# Fitting a nanobody to the charged strands and loops of an anti-sigma factor antagonist

The chemical problem at this site was that greasy and charged groups lay side by side. The target, a Streptomyces anti-sigma factor antagonist, offered methionine, leucine and valine among arginines and carboxylates, so a binder had to cover the nonpolar patches without stranding a charge. Every structure and outcome here was computed by a model, not measured in a lab.

Target sequence, possibly a single domain: MGTHHVTFGLRHRTMGDTLLLLPRGELDAWADQELFPRIADLLDRPGDPALSGVVVDLGAVTFLDAGGLRLLVRLRNRTCLSGTELRLARTPAKVRRVLRLSRLERTFTFLDEPRSPCDKASGRGVPA

Starting nanobody: EVQLVESGGGLVQAGGSLRLSCVASGITSLSYEMAWYRQPPGNERDWVATIVGDFTYYADSVKGRFTVSRDNAKNTLYLQMNSLEPEDTATYYCWDGKRKIWGQGTLVTVSS

Backbone model:
Amino acid sequence: MGTHHVTFGLRHRTMGDTLLLLPRGELDAWADQELFPRIADLLDRPGDPALSGVVVDLGAVTFLDAGGLRLLVRLRNRTCLSGTELRLARTPAKVRRVLRLSRLERTFTFLDEPRSPCDKASGRGVPA
Amino acid sequence: EVQLVESGGGLVQAGGSLRLSCVASGITSLSYEMAWYRQPPGNERDWVATIVGDFTYYADSVKGRFTVSRDNAKNTLYLQMNSLEPEDTATYYCWDGKRKIWGQGTLVTVSS
């Protein structure tokens, strides 16, 4: 067995009802296998206030392949099941392209997207 | 009822500075996810900056010039705008990311 260098990491912080995830490096099948269980534990916190949101800051991600894509999809699916809102921040252009080519871009919410003047958020405080 | 009211807009010359405030009423605390957007005349509403807890995120066009911050004791979100350019002219809106509500907006005009 050769020496295998880990090329990814994860930092996280919980701030009130929001969880911030800061993965870094190369998100591949190994990252999916290692990081998803840790994230799932952070999402499943009995006795803590329910999370209303998760932000994934992708700014330190240098590479993403099908395994890394699976990690993001599993996270989206998990947060959807719990009613927790997921947002992607600082998504590198190459990661955004992988999502687009995989026809998954529209299934994620990005913090850096423009909003239409007709986006009413249930019609409060915004011009119709 | 929860309301967001922006203030601090006005006319300023290019290179100048302004600080916008967004005061939230009807709540005991700001949401951990708050943002600023802007709508230039005749254009769509563009993202400017977001604050999530201690973390801040900025549109490329404002990085290094604008700073978002909050004062939870005052239920107030701030946008410090430095080195203003005519292209920063817009109505600026506060956005509560959890409650999905907008403020009424404050106009910033940057003259050349």

Numbering runs sequentially along each chain, with no antibody scheme. Every swap was made in the binder, on the running best.

## CDR1, CDR2 and CDR3 around the target's strands

Step 1 combined Tyr32 to Phe in CDR1 with Lys98 to Ile in CDR3, which on this prediction would make binding much weaker. Tyr32 had rested against the target's Met15 and Gly16, while Lys98 formed a salt bridge with its Asp17. The variant gave up a hydroxyl and a positive charge and could not be placed reliably, so the two losses could not be separated.

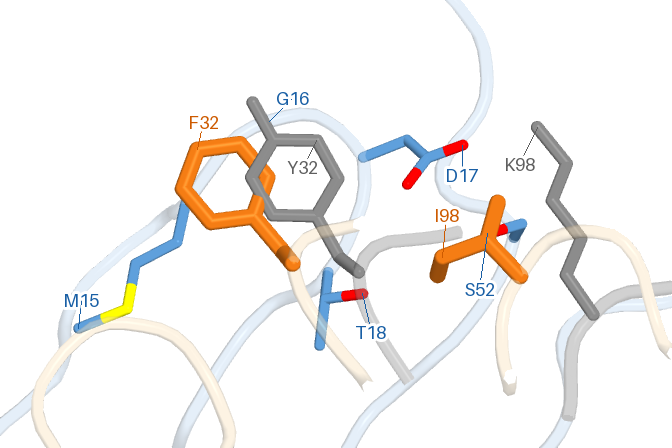
Tyr32 to Phe and Lys98 to Ile near target Met15, Gly16 and Asp17, with old side chains gray, new ones orange and target residues blue. Here and below, any dashes link polar atoms that lie close in one sampled model; a bond that most other predictions lack is treated as absent in the text.

Step 2, Phe55 to Gln with Tyr57 to Asn, gave a far weaker predicted binder. In CDR2, Phe55 had covered the target's Arg13, Met15 and Leu20. Tyr57 had hydrogen bonded to target Asp57 and lain against Ala89, Arg90 and Leu111. No dependable complex emerged, probably because small amides could not replace that much aromatic surface.

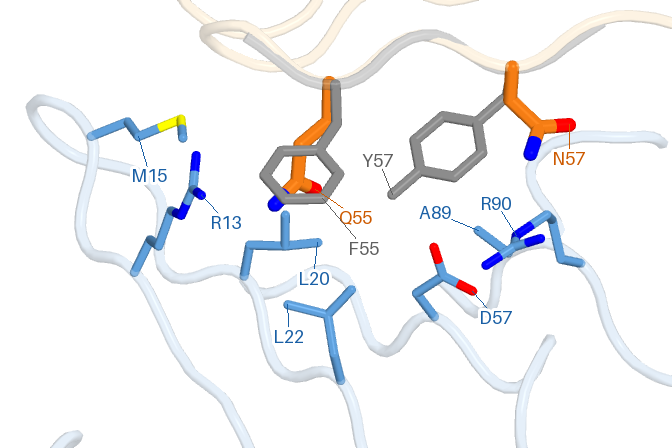
Phe55 to Gln and Tyr57 to Asn, laid onto the earlier design's pose, near target Arg13, Leu20 and Asp57.

Step 3 tried Phe55 to Lys alone, and predicted affinity declined from the running best. Lysine still reached the target's Leu20 but lost Arg13 and Met15, and binder Glu33 stopped packing against target Arg87. A flexible, positive chain was presumably a poor substitute for a flat ring beside an arginine.

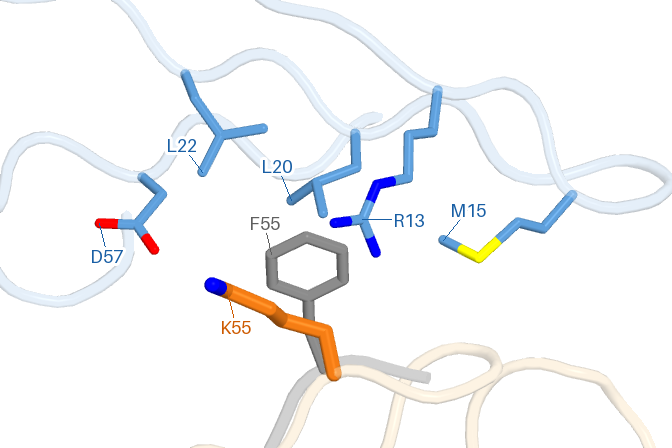
Phe55 to Lys, with target Arg13, Met15 and Leu20.

Step 4 paired Phe55 to Leu with Trp95 to Asp and left the nanobody a much weaker binder in the model. Trp95, in CDR3, had only grazed the target's Arg115, so its contacts explained little. The variant had no trustworthy pose, and either missing ring could have been responsible.

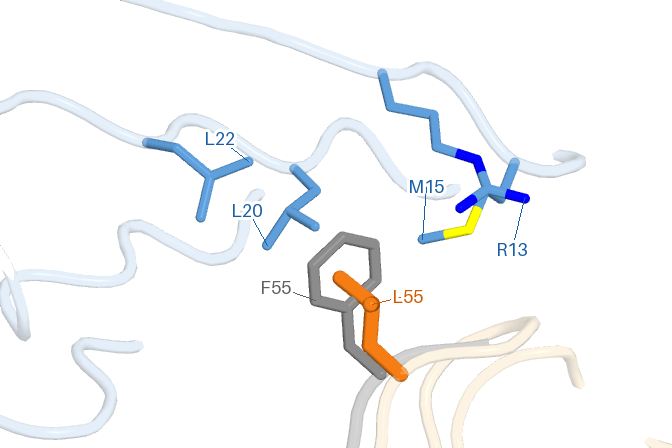
Phe55 to Leu, with target Arg13, Met15 and Leu20.

## CDR3 beside the target's tail

Step 5 was Ile101 to Val, which by this prediction would make binding essentially no different. Ile101 had just brushed Arg124, near the target's C terminus, and the shorter valine made no persistent contact. The missing carbon had apparently contributed little.

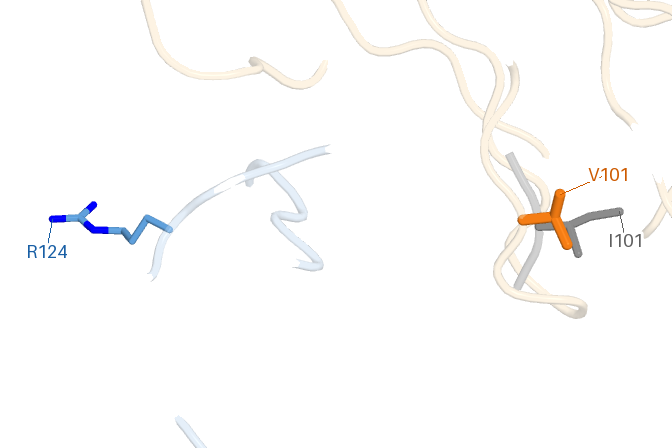
Ile101 to Val, with target Arg124.

Step 6, Ile101 to Thr, produced a variant expected to bind about as well as the running best. Threonine also lacked a lasting target contact. With polar and nonpolar replacements both tolerated, position 101 seemed to lie outside the working interface. Neither swap was kept.

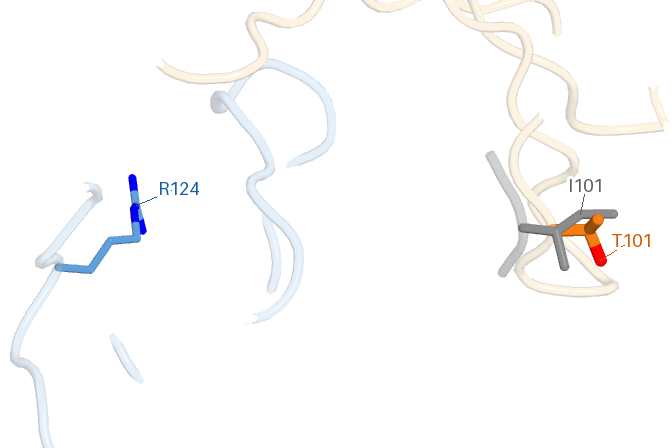
Ile101 to Thr, with target Arg124.

## The CDR2 turn and the charged side chains

In step 7, Gly53 to Lys brought a steep decline in predicted affinity. This CDR2 glycine had made only glancing contact with the target's Met15, which did not explain why the variant could not be docked convincingly. The turn may have needed glycine's backbone freedom, or lacked room for a long side chain.

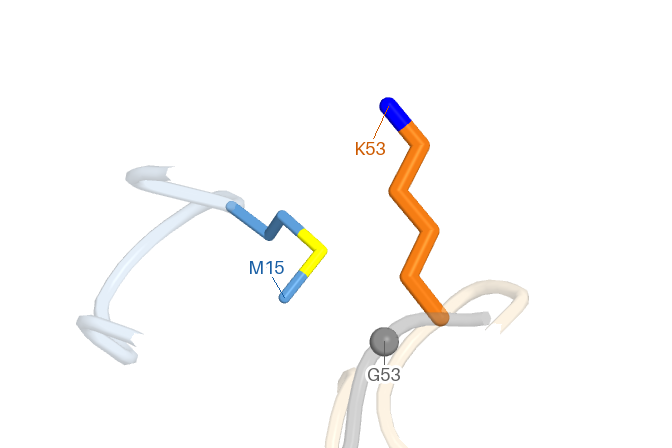
Gly53 to Lys, with target Met15.

Step 8 joined Phe55 to Lys with Lys98 to Leu, leaving a far weaker binder by the model's estimate. The ring over target Leu20 and the charge facing target Asp17 both went, and no credible pose remained. Lys55 alone had cost less, which suggested that replacing Lys98 added damage.

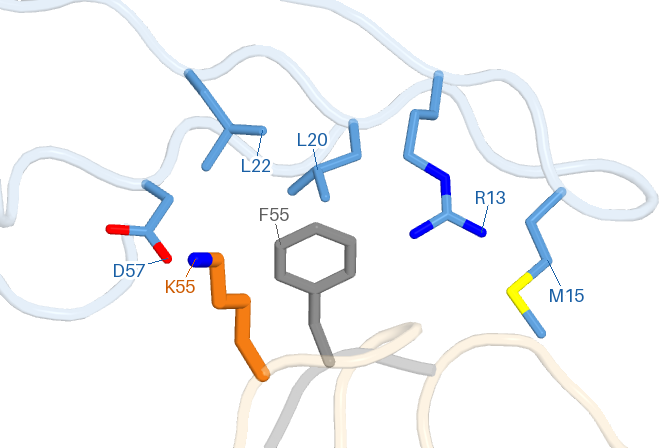
Phe55 to Lys, with target Arg13, Met15 and Leu20.

Step 9, Lys100 to Glu, would make binding much weaker on this prediction. In CDR3, Lys100 had formed a salt bridge with the target's Glu85 while sitting close to the like charge of its Arg87. Reversing the charge might have suited the arginine, but it probably set one carboxylate against another. The model found no reliable arrangement.

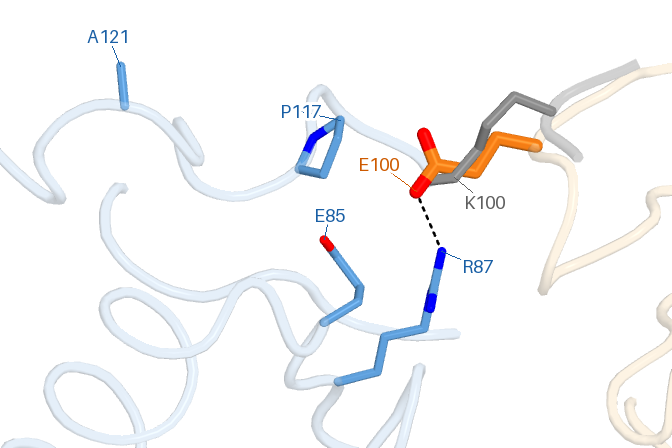
Lys100 to Glu, with target Glu85 and Arg87.

Step 10 combined Glu33 to Ala with Phe55 to Leu, and the variant was computed to be a far weaker binder. Glu33, in CDR1, had leaned on the target's Arg87 and formed a salt bridge with it. Alanine offered neither charge nor reach, but with the ring at 55 also gone and the pose uncertain, its share was unclear.

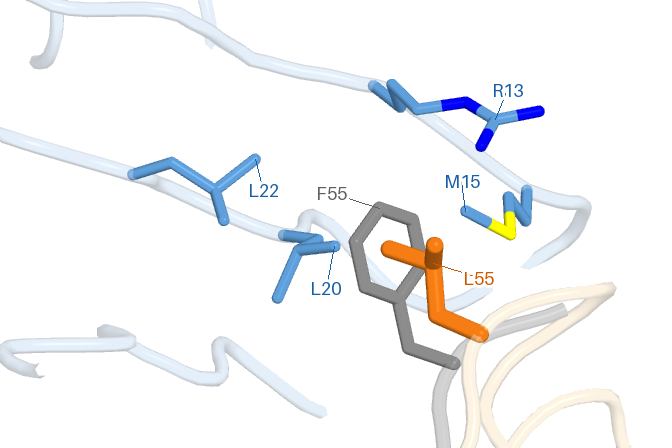
Phe55 to Leu, with target Arg13, Met15 and Leu20.

Step 11 tested Phe55 to Leu alone, and predicted affinity fell. Like lysine, leucine kept the target's Leu20 and lost Arg13 and Met15. Being greasy was evidently not enough, and the ring's breadth likely mattered. The drop was milder than in steps 4 and 10, implying that Asp95 and Ala33 had each added a cost.

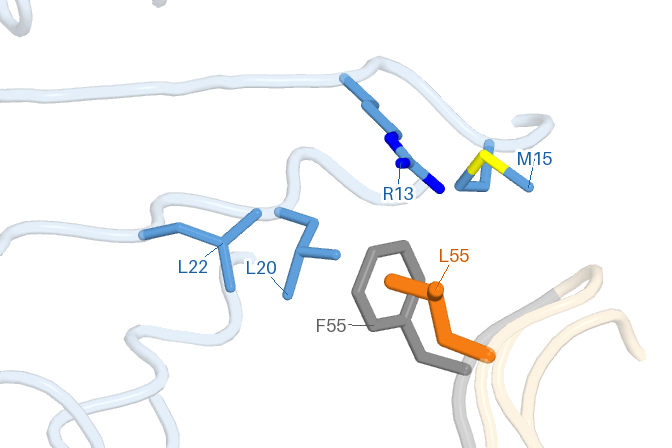
Phe55 to Leu, with target Arg13, Met15 and Leu20.

## Around the target's Glu85 and Arg87

Step 12, Lys100 to His, left the nanobody a stronger predicted binder and became the running best. Histidine traded the salt bridge for a hydrogen bond and close packing with the target's Glu85. The backbone of binder Gly97 gained a hydrogen bond to target Arg87, and Lys98 settled against target Ser52. A mostly neutral ring plausibly satisfied Glu85 without the repulsion that lysine met from Arg87, or glutamate from Glu85.

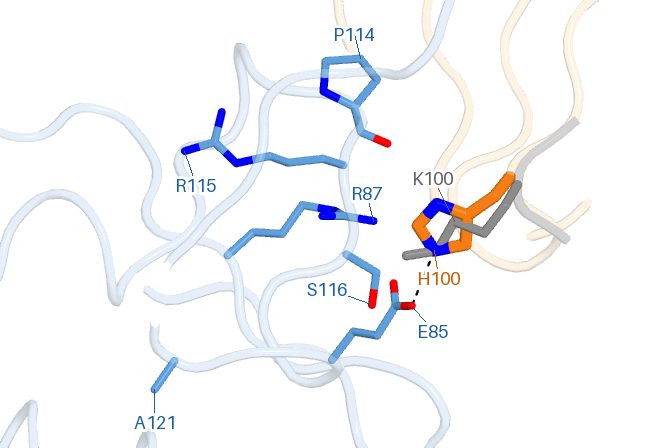
Lys100 to His, with target Glu85 and Arg87.

Step 13 made Lys98 to Ile on its own, which according to the model would weaken binding greatly. The salt bridge to the target's Asp17 and the contact with its Ser52 had both involved that lysine, and without it the pose was unresolved. Together with steps 1 and 8, this pointed to a need for positive charge at 98.

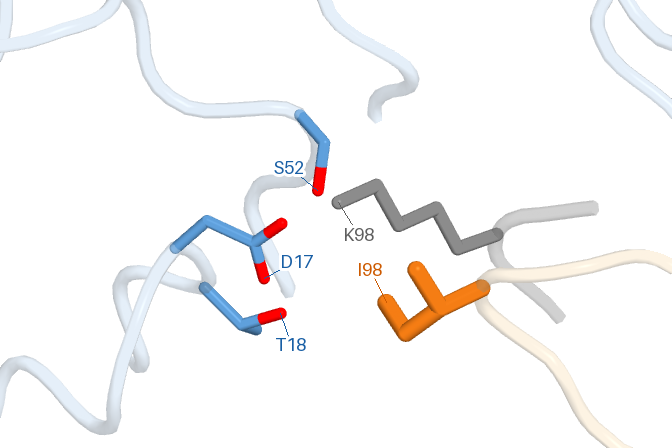
Lys98 to Ile, with target Asp17 and Ser52.

Step 14, Glu33 to Ile, gave a stronger binder in the prediction and was carried forward. Isoleucine gave up the salt bridge to the target's Arg87 and nestled against Thr18 instead, while framework Tyr37 gained a hydrogen bond to the backbone of target Asp112. The charge was thus dispensable. Branched bulk probably filled a space that the alanine of step 10 could not.

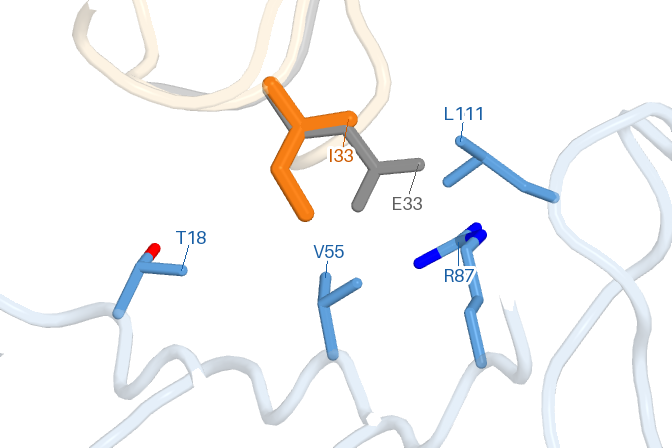
Glu33 to Ile, with target Thr18, Val55 and Arg87.

Step 15 combined Asp54 to Glu in CDR2 with Gly97 to Gln in CDR3, and predicted affinity improved greatly, so both joined the running best. Position 54 lost its salt bridge to the target's Arg13 and merely skimmed Met15. Gly97 had by then only grazed target Glu85 and Arg87, whereas glutamine hydrogen bonded to Glu85 and the backbone of Ser52. Binder Tyr32 also gained contact with target Thr18, and His100 with target Ser116. The contacts made Gln97 the likelier contributor, but neither swap was tested alone.

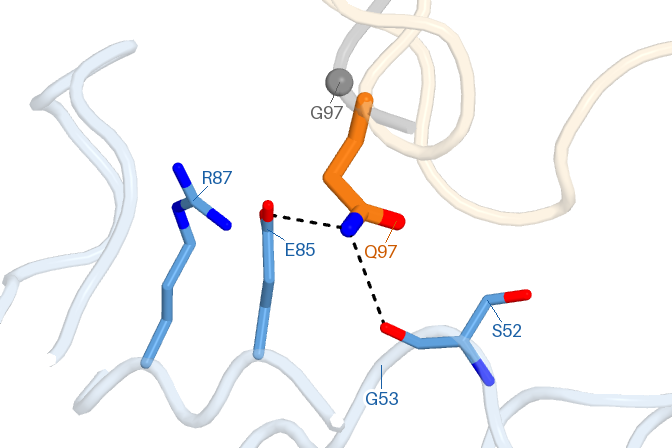
Gly97 to Gln, with target Ser52, Glu85 and Arg87.

## CDR2 and CDR3 from the target's Ser52 to Pro114

Step 16, Tyr57 to Gly, left a much weaker binder in the model, with no convincing pose. It removed both the hydrogen bond to the target's Asp57 and the ring lying over Ala89, Arg90 and Leu111. Tyrosine seemed to suit this mixed patch by serving its polar and greasy parts at once, although glycine may also have loosened CDR2.

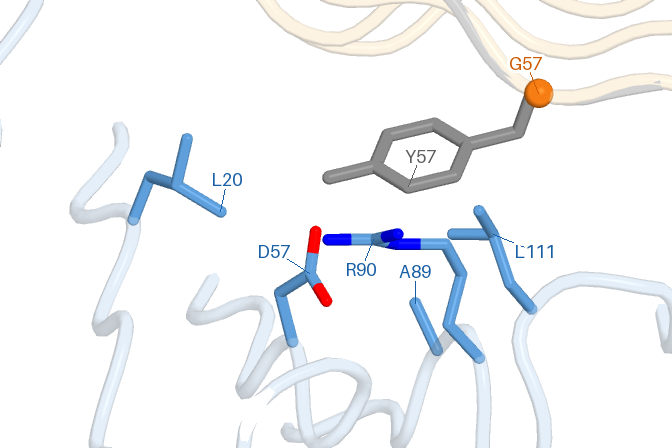
Tyr57 to Gly, laid onto the earlier design's pose, with target Asp57, Ala89, Arg90 and Leu111.

Step 17 shortened Gln97 to Asn, and on this prediction binding would be far weaker. Asparagine hydrogen bonded to the target's Glu85 and Arg87 but no longer reached the Ser52 backbone. Binder His100 lost its hydrogen bonds to target Ser116 and the Pro114 backbone, and Tyr32 came away from target Thr18. The same amide on a shorter stalk apparently pulled the loop out of register.

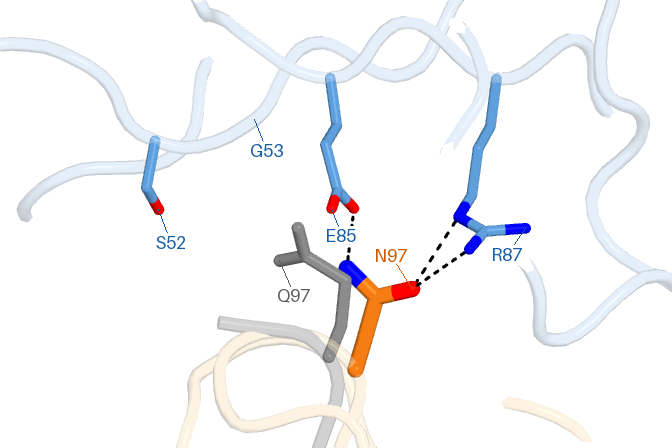
Gln97 to Asn, with target Ser52, Glu85 and Arg87.

Step 18 paired Thr50 to Leu with Trp95 to Ile, making a variant predicted to bind far more weakly. Thr50, in CDR2, had sat against the target's Leu111, and Trp95 now rested on its Pro114. Leucine may have crowded the first contact, or isoleucine underfilled the second. Without a reliable pose, neither could be singled out.

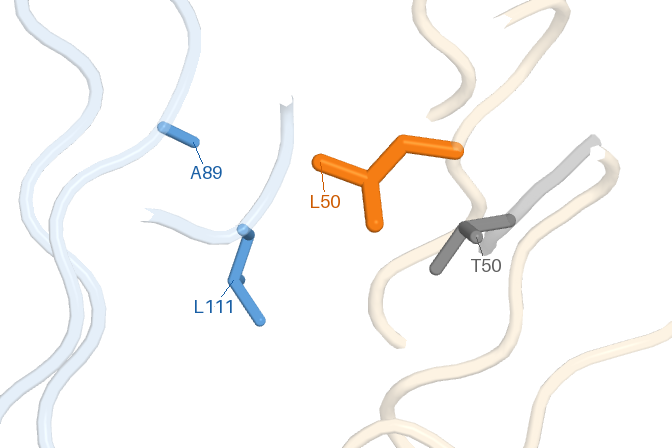
Thr50 to Leu, with target Ala89 and Leu111.

## The whole interface

The best design overall came from step 15 and carried Ile33, Glu54, Gln97 and His100. Its interface was modelled with confidence, and it was predicted to bind far more strongly than the starting nanobody.

Final sequence: EVQLVESGGGLVQAGGSLRLSCVASGITSLSYIMAWYRQPPGNERDWVATIVGEFTYYADSVKGRFTVSRDNAKNTLYLQMNSLEPEDTATYYCWDQKRHIWGQGTLVTVSS

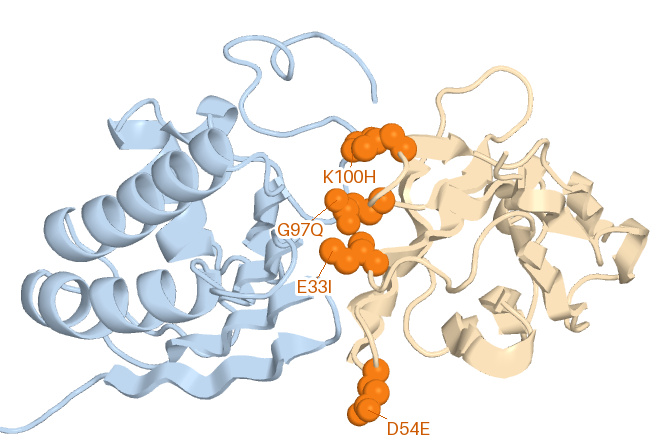
The final complex, with the target pale blue, the binder pale orange and side chains that differ from the start as orange spheres.

For this target, the predictions favored aromatic rings in CDR2: Phe55 over the target's Arg13 and Leu20, and Tyr57 bonding to its Asp57 while covering Leu111. In CDR1 they favored a branched, nonpolar Ile33 against target Thr18 and Val55. In CDR3 they favored a positive Lys98 for target Asp17, an amide with the reach of Gln97 between target Ser52 and Glu85, and His100 bonding to target Glu85 and Ser116. Binder Tyr37, Trp47, Trp95 and Trp102 lined the target loop from Asp112 to Pro114, though none was changed alone.

The predictions argued against losing the ring at 55 or 57, putting lysine at 53, making 98 greasy, shortening Gln97 to Asn or placing an acid at 100. Position 101 tolerated both swaps tried. Salt bridges had to be judged individually: the one to target Asp17 looked important, while designs that gave up those to Arg13, Glu85 and Arg87, and gained packing and neutral hydrogen bonds, were predicted to bind better.